Q: The target is a carboxymuconolactone decarboxylase-like domain-containing protein from bacteria, and the sequence may cover only one domain of it.
Target sequence: MKQTDEEKLKRSRAFLQKLKEARGGKIMDSHRTMGNDPSLVKMFLEQYVNCNKKDVQIPRKYRELIVMAIGMATGTETTMKVHSRLALENGATLDEIFEVIRIIFFTCGVTKLLPILETLDMFEPIDEN
The binder is a 63-residue minibinder.
Starting design: SPKDELLEFLKNSGDKIAEKNAEEIAEDFEDIKNGEGISLADLFENYALPYKIMDKVLELKRA

The two are predicted to dock like this:
């Protein structure tokens, strides 16, 4: 199914072009699917700019750890994998990542903990022997 | 070249999404190296790239 209201389509196309410009000239099919709702794509564009371009204060390492933690709390496997790797690239340590994992365990429980450990398979198990 | 090395690595990676999209990923990588296009986070998320491929991309970006 696709949006058929021409005034909504005109708004969506305009917002998608602005999003394309803000993202370096490329957008994804998921962004184009947002275009079925011009209000949604407008809100996404505004949040993309606000989150990524405007008044960035938090150093890159901690920004990556925050997004990783959000992925852990929501159970979003791709988010926790990508942002754990980018956190390491930006100077995060094993101890810092496990500190975040401990925070998630305390706030979200064991139901979130065990899937996180299975998902982050870059961390090798410790042999009890 | 880093782009050509990445393309070869992706085609032999064993990851079906990465193999299918190898040329597009390598093009996005080249743009990122040149300070253009999408972010590294976008590249990694768009294709749900596994750690071994993310490691290779980061290695080649540093080269």
């Amino acid at each position: 199914m696709k949006q058929t209201d021409e005034e909504k389509l005109k708004r969506s196309r305009a917002f998608l072009q602005k999003l394309k410009e803000a993202r370096g000239g490329k957008i994804m099919d998921s962004h184009r699917t947002m275009g079925n709702d011009p209000s949604l794509v407008k809100m996404f564009l505004e949040q993309y700019v606000n989150c990524n371009k405007k008044d960035v204060q938090i150093p890159r390492k901690y920004r990556e750890l925050i997004v990783m933690a959000i992925g852990m709390a929501t159970g979003t496997e791709t988010t926790m994998k990508v942002h754990s790797r980018l956190a390491l690239e930006n100077g995060a340590t094993l101890d810092e990542i496990f500190e975040v994992i401990r925070i998630i365990f305390f706030t979200c429980g064991v139901t979130k903990l065990l899937p996180i450990l299975e998902t982050l398979d870059m961390f090798e198990p410790i042999d009890e022997n | 070249s880093p782009k050509d090395e990445l393309l070869e690595f992706l085609k032999n990676s064993g990851d079906k999404i990465a193999e299918k999209n190898a040329e597009e990923i390598a093009e996005d990588f080249e743009d990122i190296k040149n300070g253009e296009g999408i972010s590294l986070a976008d590249l990694f998320e768009n294709y749900a790239l596994p750690y071994k491929i993310m490691d290779k991309v980061l290695e080649l970006k540093r080269a």
What does the site look like?

A: It is a mostly helical surface with loops at its edges. The target offers many positive charges, among them Arg23, Lys26, Lys81 and Arg85, with greasy patches around Met28, Val82, Leu86, Leu120 and Met122. On the binder, Asp28, Asp42 and Asp55 pair with Lys26, Arg23 and Arg85, while Phe44, Tyr51, Met54 and Leu58 supply much of the packing. Both the complexes and the verdicts on binding discussed here are computed, not measured.

Q: Start with arginine in place of Tyr51. That binder tyrosine packs against the target's Lys81, Arg85, Leu120 and Met122 and hydrogen-bonds to Ser84. Is the mutation bad news for binding?

A: Yes, predicted binding suffers badly, and the starting design stays the current lead. The model finds no reliable placement for the mutant, so there are no new contacts to read. A likely reason is charge: arginine brings a positive group to a spot beside the target's Lys81 and Arg85.

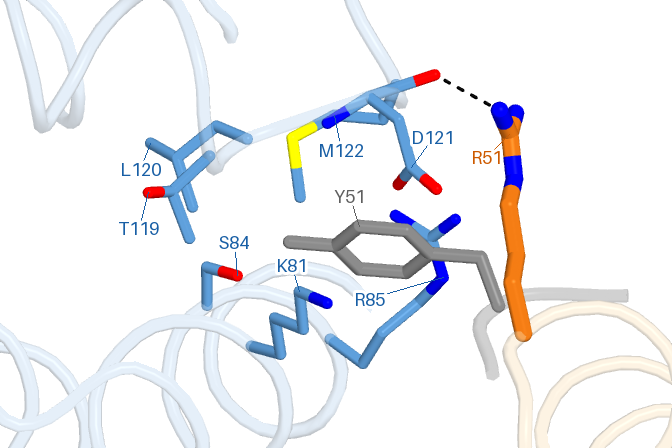
Arginine in place of the binder's Tyr51 near the target's Lys81, Ser84, Arg85, Leu120 and Met122, with the old side chain gray, the new one orange and target residues blue. In every panel, a dashed line is a polar contact in that particular model; the text follows the consensus of the predictions, so the two can differ.

Q: Next, a double mutant: methionine in place of Tyr51 and phenylalanine in place of Leu58. Leu58 lies against the target's Arg85 and Glu89. Do these mutations tend to improve or spoil binding?

A: They are predicted to spoil it, by a large margin, so the lead is unchanged. Again the modelled pose can't be trusted. Methionine is greasy but lacks an aromatic ring, which may matter at 51, yet the pair doesn't show which mutation does the harm.

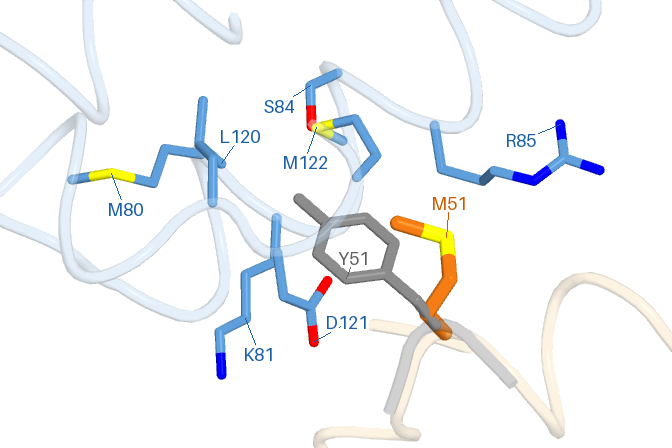
Methionine in place of the binder's Tyr51, with the target's Lys81, Ser84, Arg85, Leu120 and Met122.

Q: What about lysine in place of Ala48 together with phenylalanine in place of Tyr51? Ala48 only grazes the target's Thr78. Is this a better or a worse binder?

A: Neither; it is expected to stay comparable, and the mutations are not carried forward. Phe51 keeps the packing on the target's Lys81, Arg85, Leu120 and Met122 but loses the hydrogen bond to Ser84, and Lys48 still only grazes Thr78. That suggests the ring matters more than the hydroxyl, though Lys48 could be masking a small effect.

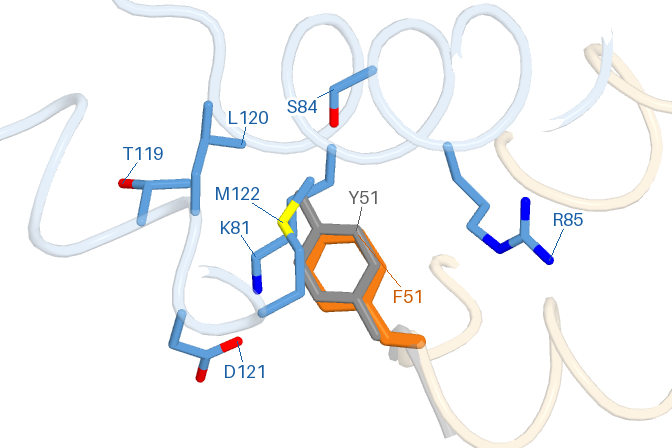
Phenylalanine in place of the binder's Tyr51, with the target's Lys81, Ser84, Arg85, Leu120 and Met122.

Q: Does asparagine in place of Leu58, on its own, reduce affinity? The leucine packs on the target's Arg85 and Glu89.

A: Yes, predicted affinity drops sharply, and the lead stands. No dependable pose emerges. With a single mutation, the loss belongs to position 58: asparagine is smaller and polar, and probably can't replace leucine's greasy bulk.

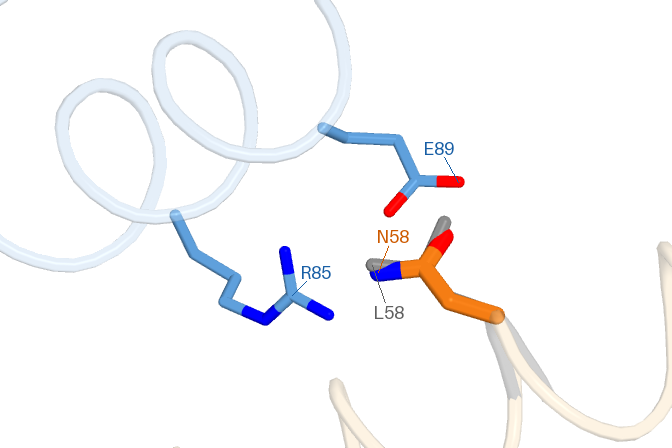
Asparagine in place of the binder's Leu58, laid onto the earlier design's pose, with the target's Arg85 and Glu89.

Q: Now glutamate in place of Ala41, on helix 3. The alanine makes only slight contact with the target's Val82, His83 and Leu86. Bad news?

A: No, good news: binding is predicted to rise, and Glu41 joins the current lead. The longer side chain packs on the target's His83 and Leu86, which may be where the gain comes from. It also sits near Glu64, a like charge, and the binder's Glu45 loses its packing on Thr78, so the contacts are not all favorable.

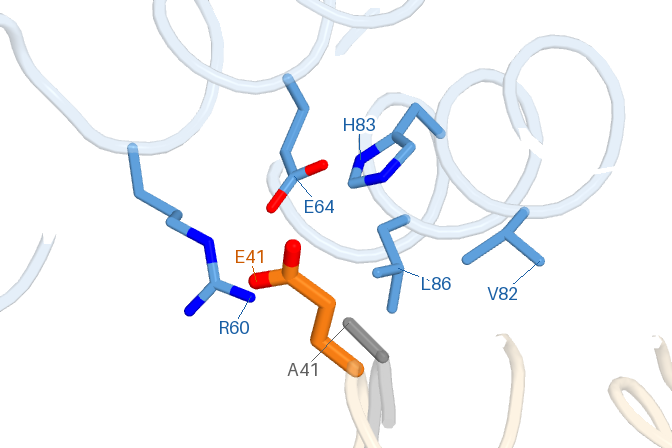
Glutamate in place of the binder's Ala41, with the target's Arg60, Glu64, Val82, His83 and Leu86.

Q: With Glu41 in place, consider glutamate in place of Ile38, a loop residue that packs on the target's Lys26. Does it improve or spoil binding?

A: It is predicted to spoil it, plainly, so Ile38 stays. Glu38 forms a salt bridge with the target's Arg23 but no longer packs on Lys26. Perhaps the new charge pair doesn't repay the lost packing.

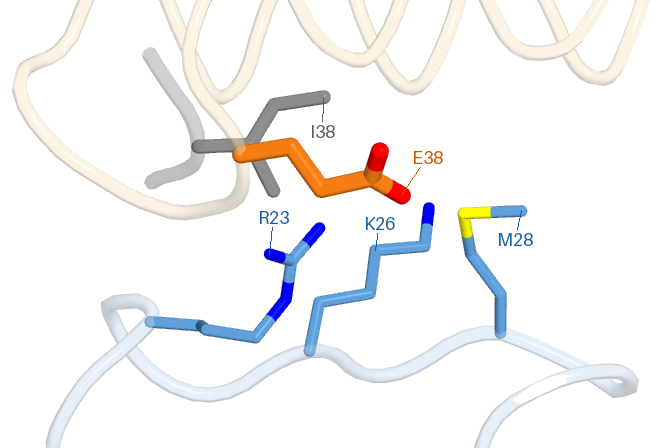
Glutamate in place of the binder's Ile38, with the target's Arg23, Lys26 and Met28.

Q: Take glutamine in place of Glu24 and valine in place of Phe44. In the lead, Glu24 forms a salt bridge with the target's Lys26, and Phe44 packs on Val82 and Leu86. A better or a worse binder?

A: A much worse one, by prediction, and neither mutation is kept. The mutant's pose is too uncertain to interpret. One mutation removes a charge and the other removes aromatic bulk; either could contribute, and nothing here separates them.

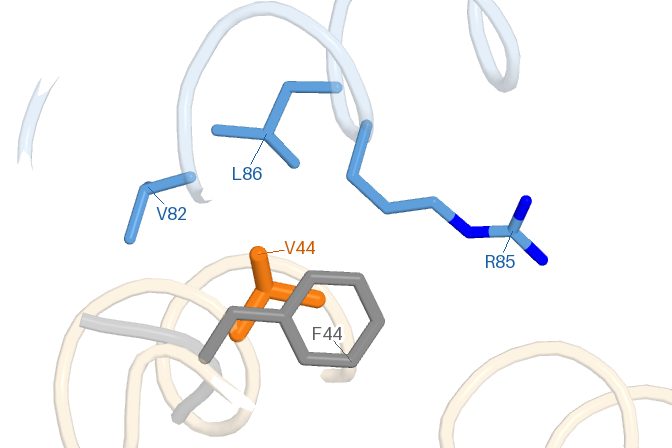
Valine in place of the binder's Phe44, with the target's Val82, Arg85 and Leu86.

Q: Does tyrosine in place of Asp42 reduce affinity? The aspartate holds a salt bridge with the target's Arg23.

A: Yes, affinity is predicted to decrease, and Asp42 remains in the lead. Tyr42 packs on the target's Arg23 and Tyr48, so contact isn't lacking. What goes missing is the negative charge facing Arg23, which is the likely cost.

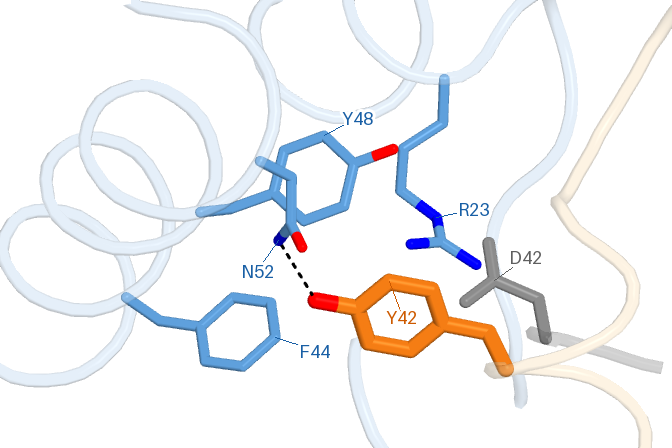
Tyrosine in place of the binder's Asp42, with the target's Arg23, Tyr48 and Asn52.

Q: Then tyrosine in place of Asp28 with tryptophan in place of Phe44. Asp28 packs on and salt-bridges the target's Lys26; Phe44 again covers Val82 and Leu86. Is that bad for binding?

A: Yes, the predicted loss is large, and the lead doesn't move. The model can't place this mutant with confidence. Tryptophan may be too big for a spot that phenylalanine fills, and Tyr28 lacks the charge that pairs with Lys26, but the blame can't be divided.

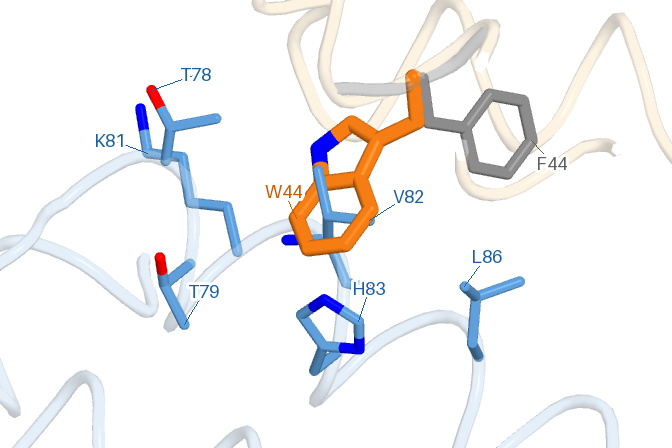
Tryptophan in place of the binder's Phe44, laid onto the earlier design's pose, with the target's Thr78, Val82, His83 and Leu86.

Q: How about histidine in place of Met54, which packs on the target's Lys81, Val82 and Arg85? Does it improve or spoil binding?

A: It is predicted to spoil it severely, so Met54 stays. There is no trustworthy pose to compare. Since the mutation stands alone, the loss is tied to this position, and histidine's greater polarity is a plausible cause.

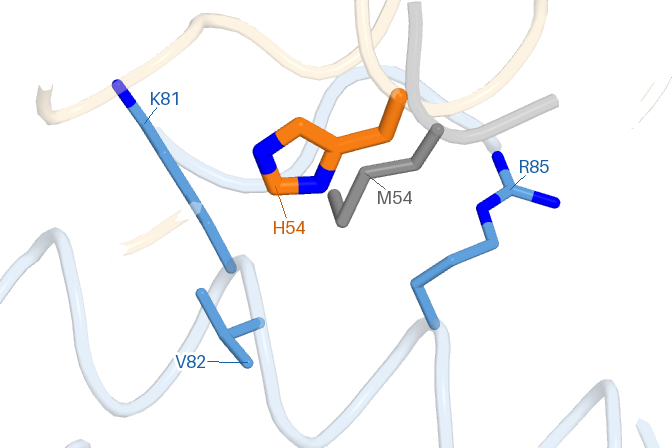
Histidine in place of the binder's Met54, with the target's Lys81, Val82 and Arg85.

Q: And aspartate in place of Tyr47, which packs on the target's Met28? Better or worse?

A: Far worse, in the model's estimate, and the lead is kept. No firm contacts can be reported for Asp47. A small charged group is probably a poor partner for greasy Met28.

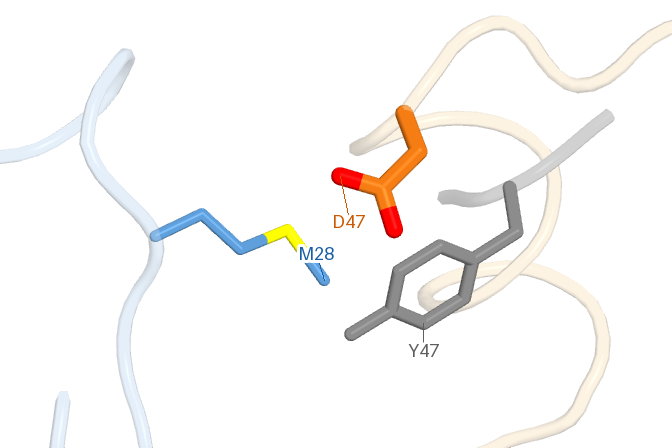
Aspartate in place of the binder's Tyr47, with the target's Met28.

Q: Does phenylalanine in place of Tyr47, combined with glutamine in place of Tyr51, reduce affinity? Tyr47 meets the target's Met28, and Tyr51 has its packing and its bond to Ser84.

A: Yes, affinity is predicted to fall steeply, and both tyrosines stay. The pose is unreliable once more. Glutamine is polar and has no ring, which may hurt at 51, but the part played by Phe47 is left open.

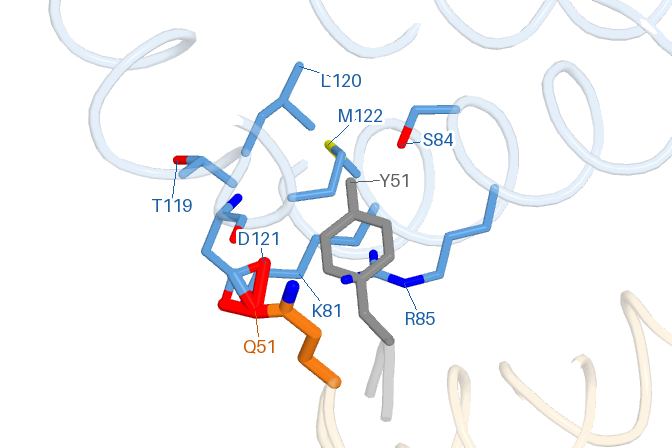
Glutamine in place of the binder's Tyr51, with the target's Lys81, Ser84, Arg85, Leu120 and Met122.

Q: Consider glutamate in place of Ile38 again, this time with aspartate in place of Asn46. Ile38 packs on the target's Lys26 and Asn46 on Met28. Bad news for binding?

A: No, binding is predicted to improve, and the current lead now carries Glu38 and Asp46 alongside Glu41. Both new acids form salt bridges with the target's Arg23. Glu38 also packs on Lys26, Asp46 keeps its contact with Met28, and the binder's Asp42 gains packing and a hydrogen bond with Tyr48. Glu38 without Asp46 is predicted to hurt, so its effect seems to depend on its partner; Asp46 has no test of its own.

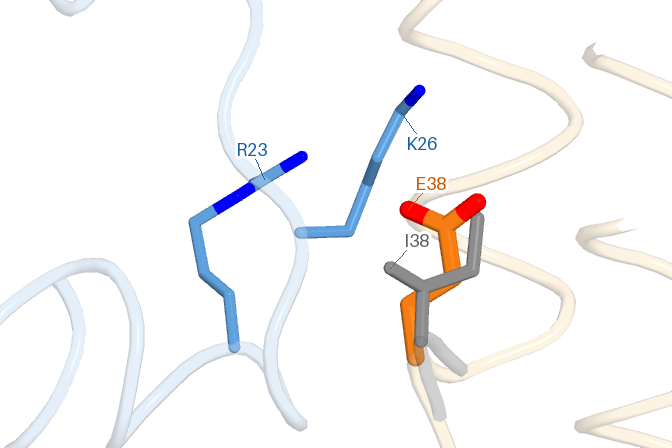
Glutamate in place of the binder's Ile38, with the target's Arg23 and Lys26.

Q: On that lead, take alanine in place of Leu58 and valine in place of Arg62. Leu58 packs on the target's Arg85 and Glu89; Arg62 salt-bridges Glu89 while sitting close to Arg85, a like charge. Improvement or harm?

A: Harm, and a large predicted one, so the lead holds. Ala58 just brushes the target's Arg85, and Val62 has no lasting contact. Lost bulk at 58 and a lost charge pair at 62 both look costly, but their shares are unknown.

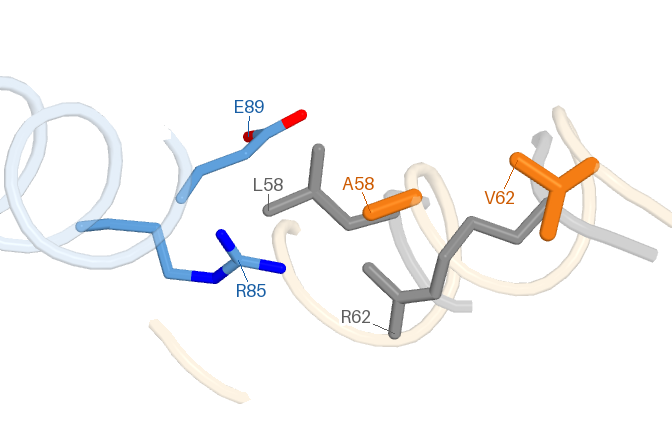
Alanine in place of the binder's Leu58 and valine in place of Arg62, with the target's Arg85 and Glu89.

Q: What of asparagine in place of Asp42 with phenylalanine in place of Tyr47? Asp42 now packs on the target's Arg23 and Tyr48, with a salt bridge to the first and a hydrogen bond to the second. Tyr47 packs on Met28. A better binder?

A: A worse one, by prediction, and the lead is unchanged. Asn42 hydrogen-bonds to the target's Arg23 and Tyr48 but has no charge to offer, and Phe47 still packs on Met28. The binder's Glu45 gains packing on His83, while Glu38 loses its contacts with Arg23 and Lys26. The missing charge at 42 is a likely factor, though the mutations came together.

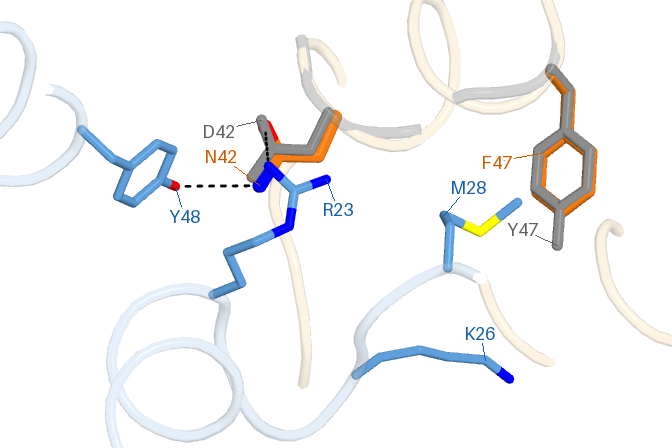
Asparagine in place of the binder's Asp42 and phenylalanine in place of Tyr47, with the target's Arg23, Lys26, Met28 and Tyr48.

Q: Does aspartate in place of Glu41 reduce affinity? The glutamate packs on the target's His83 and Leu86, close to Glu64.

A: Yes, affinity is predicted to decrease, so Glu41 stays. Asp41 gains a salt bridge with the target's Arg60 and still touches Leu86, but it loses His83 and remains near Glu64. The shorter side chain's reduced reach may explain the drop.

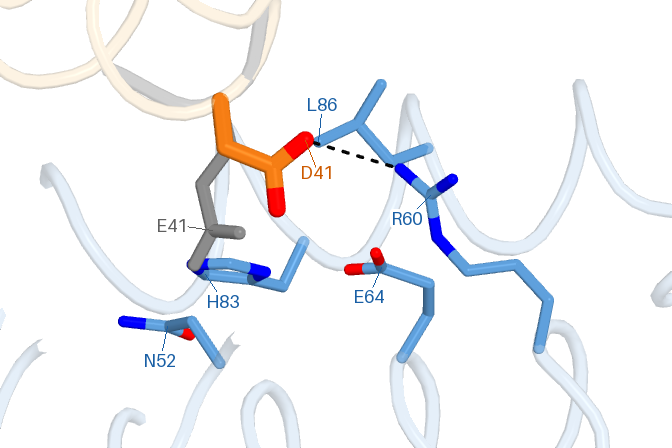
Aspartate in place of the binder's Glu41, with the target's Arg60, Glu64, His83 and Leu86.

Q: Try proline in place of Asp28 and lysine in place of Glu41. Asp28 pairs with the target's Lys26, and Glu41 has the contacts just described. Bad news?

A: Yes, predicted binding collapses, and neither mutation is adopted. No confident contacts can be drawn. Both replacements discard a negative charge on a binder that faces many positive ones, which may be part of the problem, but the two effects are tangled.

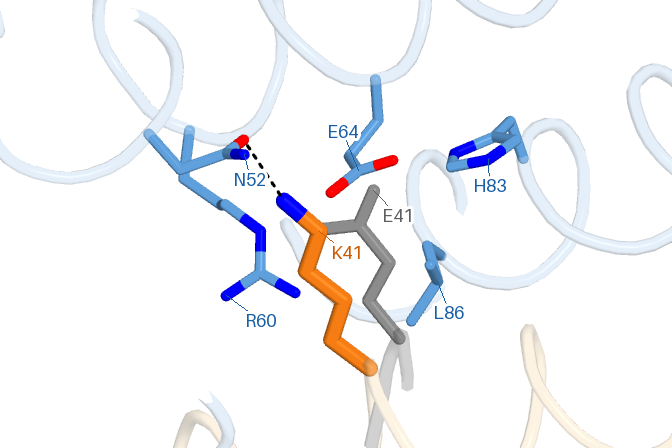
Lysine in place of the binder's Glu41, with the target's Arg60, Glu64, His83 and Leu86.

Q: Now arginine in place of Glu38 with phenylalanine in place of Leu49. Glu38 salt-bridges the target's Arg23 and packs on Lys26; Leu49 has no steady contact with the target. Improve or spoil?

A: Improve, by prediction, and Arg38 and Phe49 enter the current lead. The contacts don't explain it: Arg38 still packs on the target's Lys26 but sits near two like charges, Lys26 and Arg23, and Phe49 touches nothing steadily. Which mutation helps is unknown.

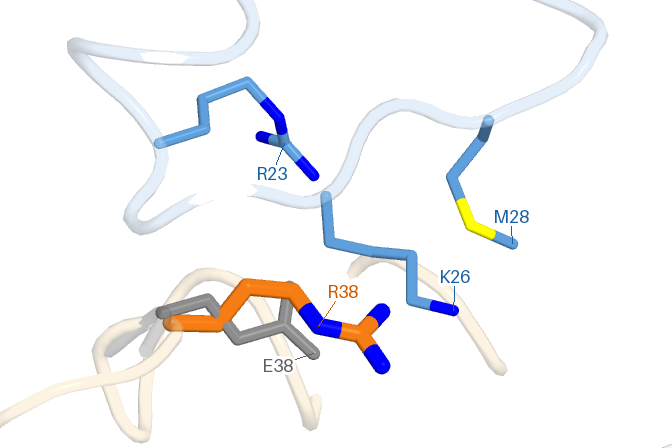
Arginine in place of the binder's Glu38, with the target's Arg23, Lys26 and Met28.

Q: And aspartate in place of Tyr51 with lysine in place of Arg62? Tyr51 has its usual packing and its bond to Ser84; Arg62 pairs with the target's Glu89 near Arg85. Better or worse?

A: Worse, according to the model, so the lead stands. Asp51 packs on and salt-bridges the target's Lys81 and Arg85, but it sits near Asp121, a like charge, and loses Leu120, Met122 and Ser84. Lys62 keeps the bridge to Glu89. Elsewhere the binder's Leu40 gains Leu86 and Glu41 gains Arg60, while Arg38 moves away from Arg23 and Ala48 loses Thr78. Charge pairing seems unable to replace the aromatic ring, though Lys62 may also contribute.

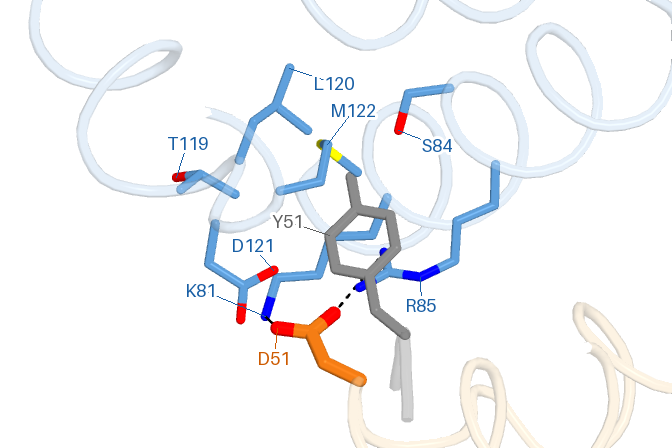
Aspartate in place of the binder's Tyr51, with the target's Lys81, Ser84, Arg85, Leu120, Asp121 and Met122.

Q: So which design comes out on top?

A: The one carrying Arg38, Glu41, Asp46 and Phe49, predicted to bind far better than the start.
Best design: SPKDELLEFLKNSGDKIAEKNAEEIAEDFEDIKNGEGRSLEDLFEDYAFPYKIMDKVLELKRA
In its modelled complex, Glu41 also forms a salt bridge with the target's Arg63.

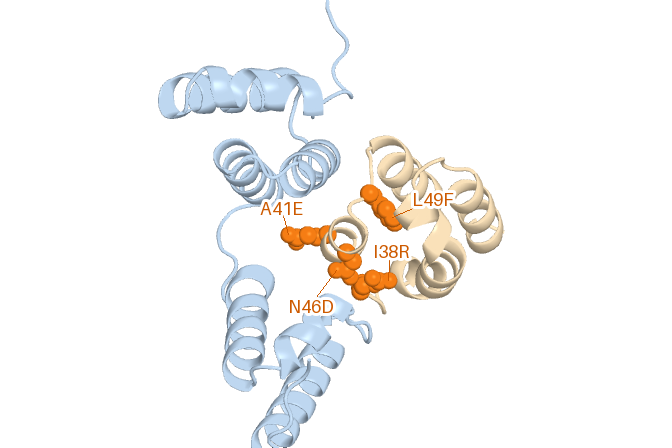
The whole final complex, target pale blue and binder pale orange, with the side chains that differ from the start as orange spheres.

Q: What does this target want from a binder?

A: The predictions favor a greasy core ringed by acids. At 51 they favor an aromatic ring: phenylalanine roughly holds level, while arginine, methionine, glutamine and aspartate all lose, some with partners. Leucine at 58 and methionine at 54 look hard to replace, since asparagine and histidine each cost a lot alone. Phenylalanine suits 44 against the target's Val82 and Leu86; valine and tryptophan both fail there, though never alone. Position 47 should stay aromatic to meet Met28, as aspartate is a heavy loss.

Around that core, aspartate at 42 suits the target's Arg23, and glutamate at 41 beats both alanine and the shorter aspartate. Acids at 24 and 28 pair with Lys26, and aspartate at 46 looks useful, though their replacements were only tried in combination. Position 38 depends on its surroundings, and the gain with arginine there remains unexplained. What to avoid is polar or charged groups in the greasy core, and the loss of negative charge facing Arg23 and Lys26.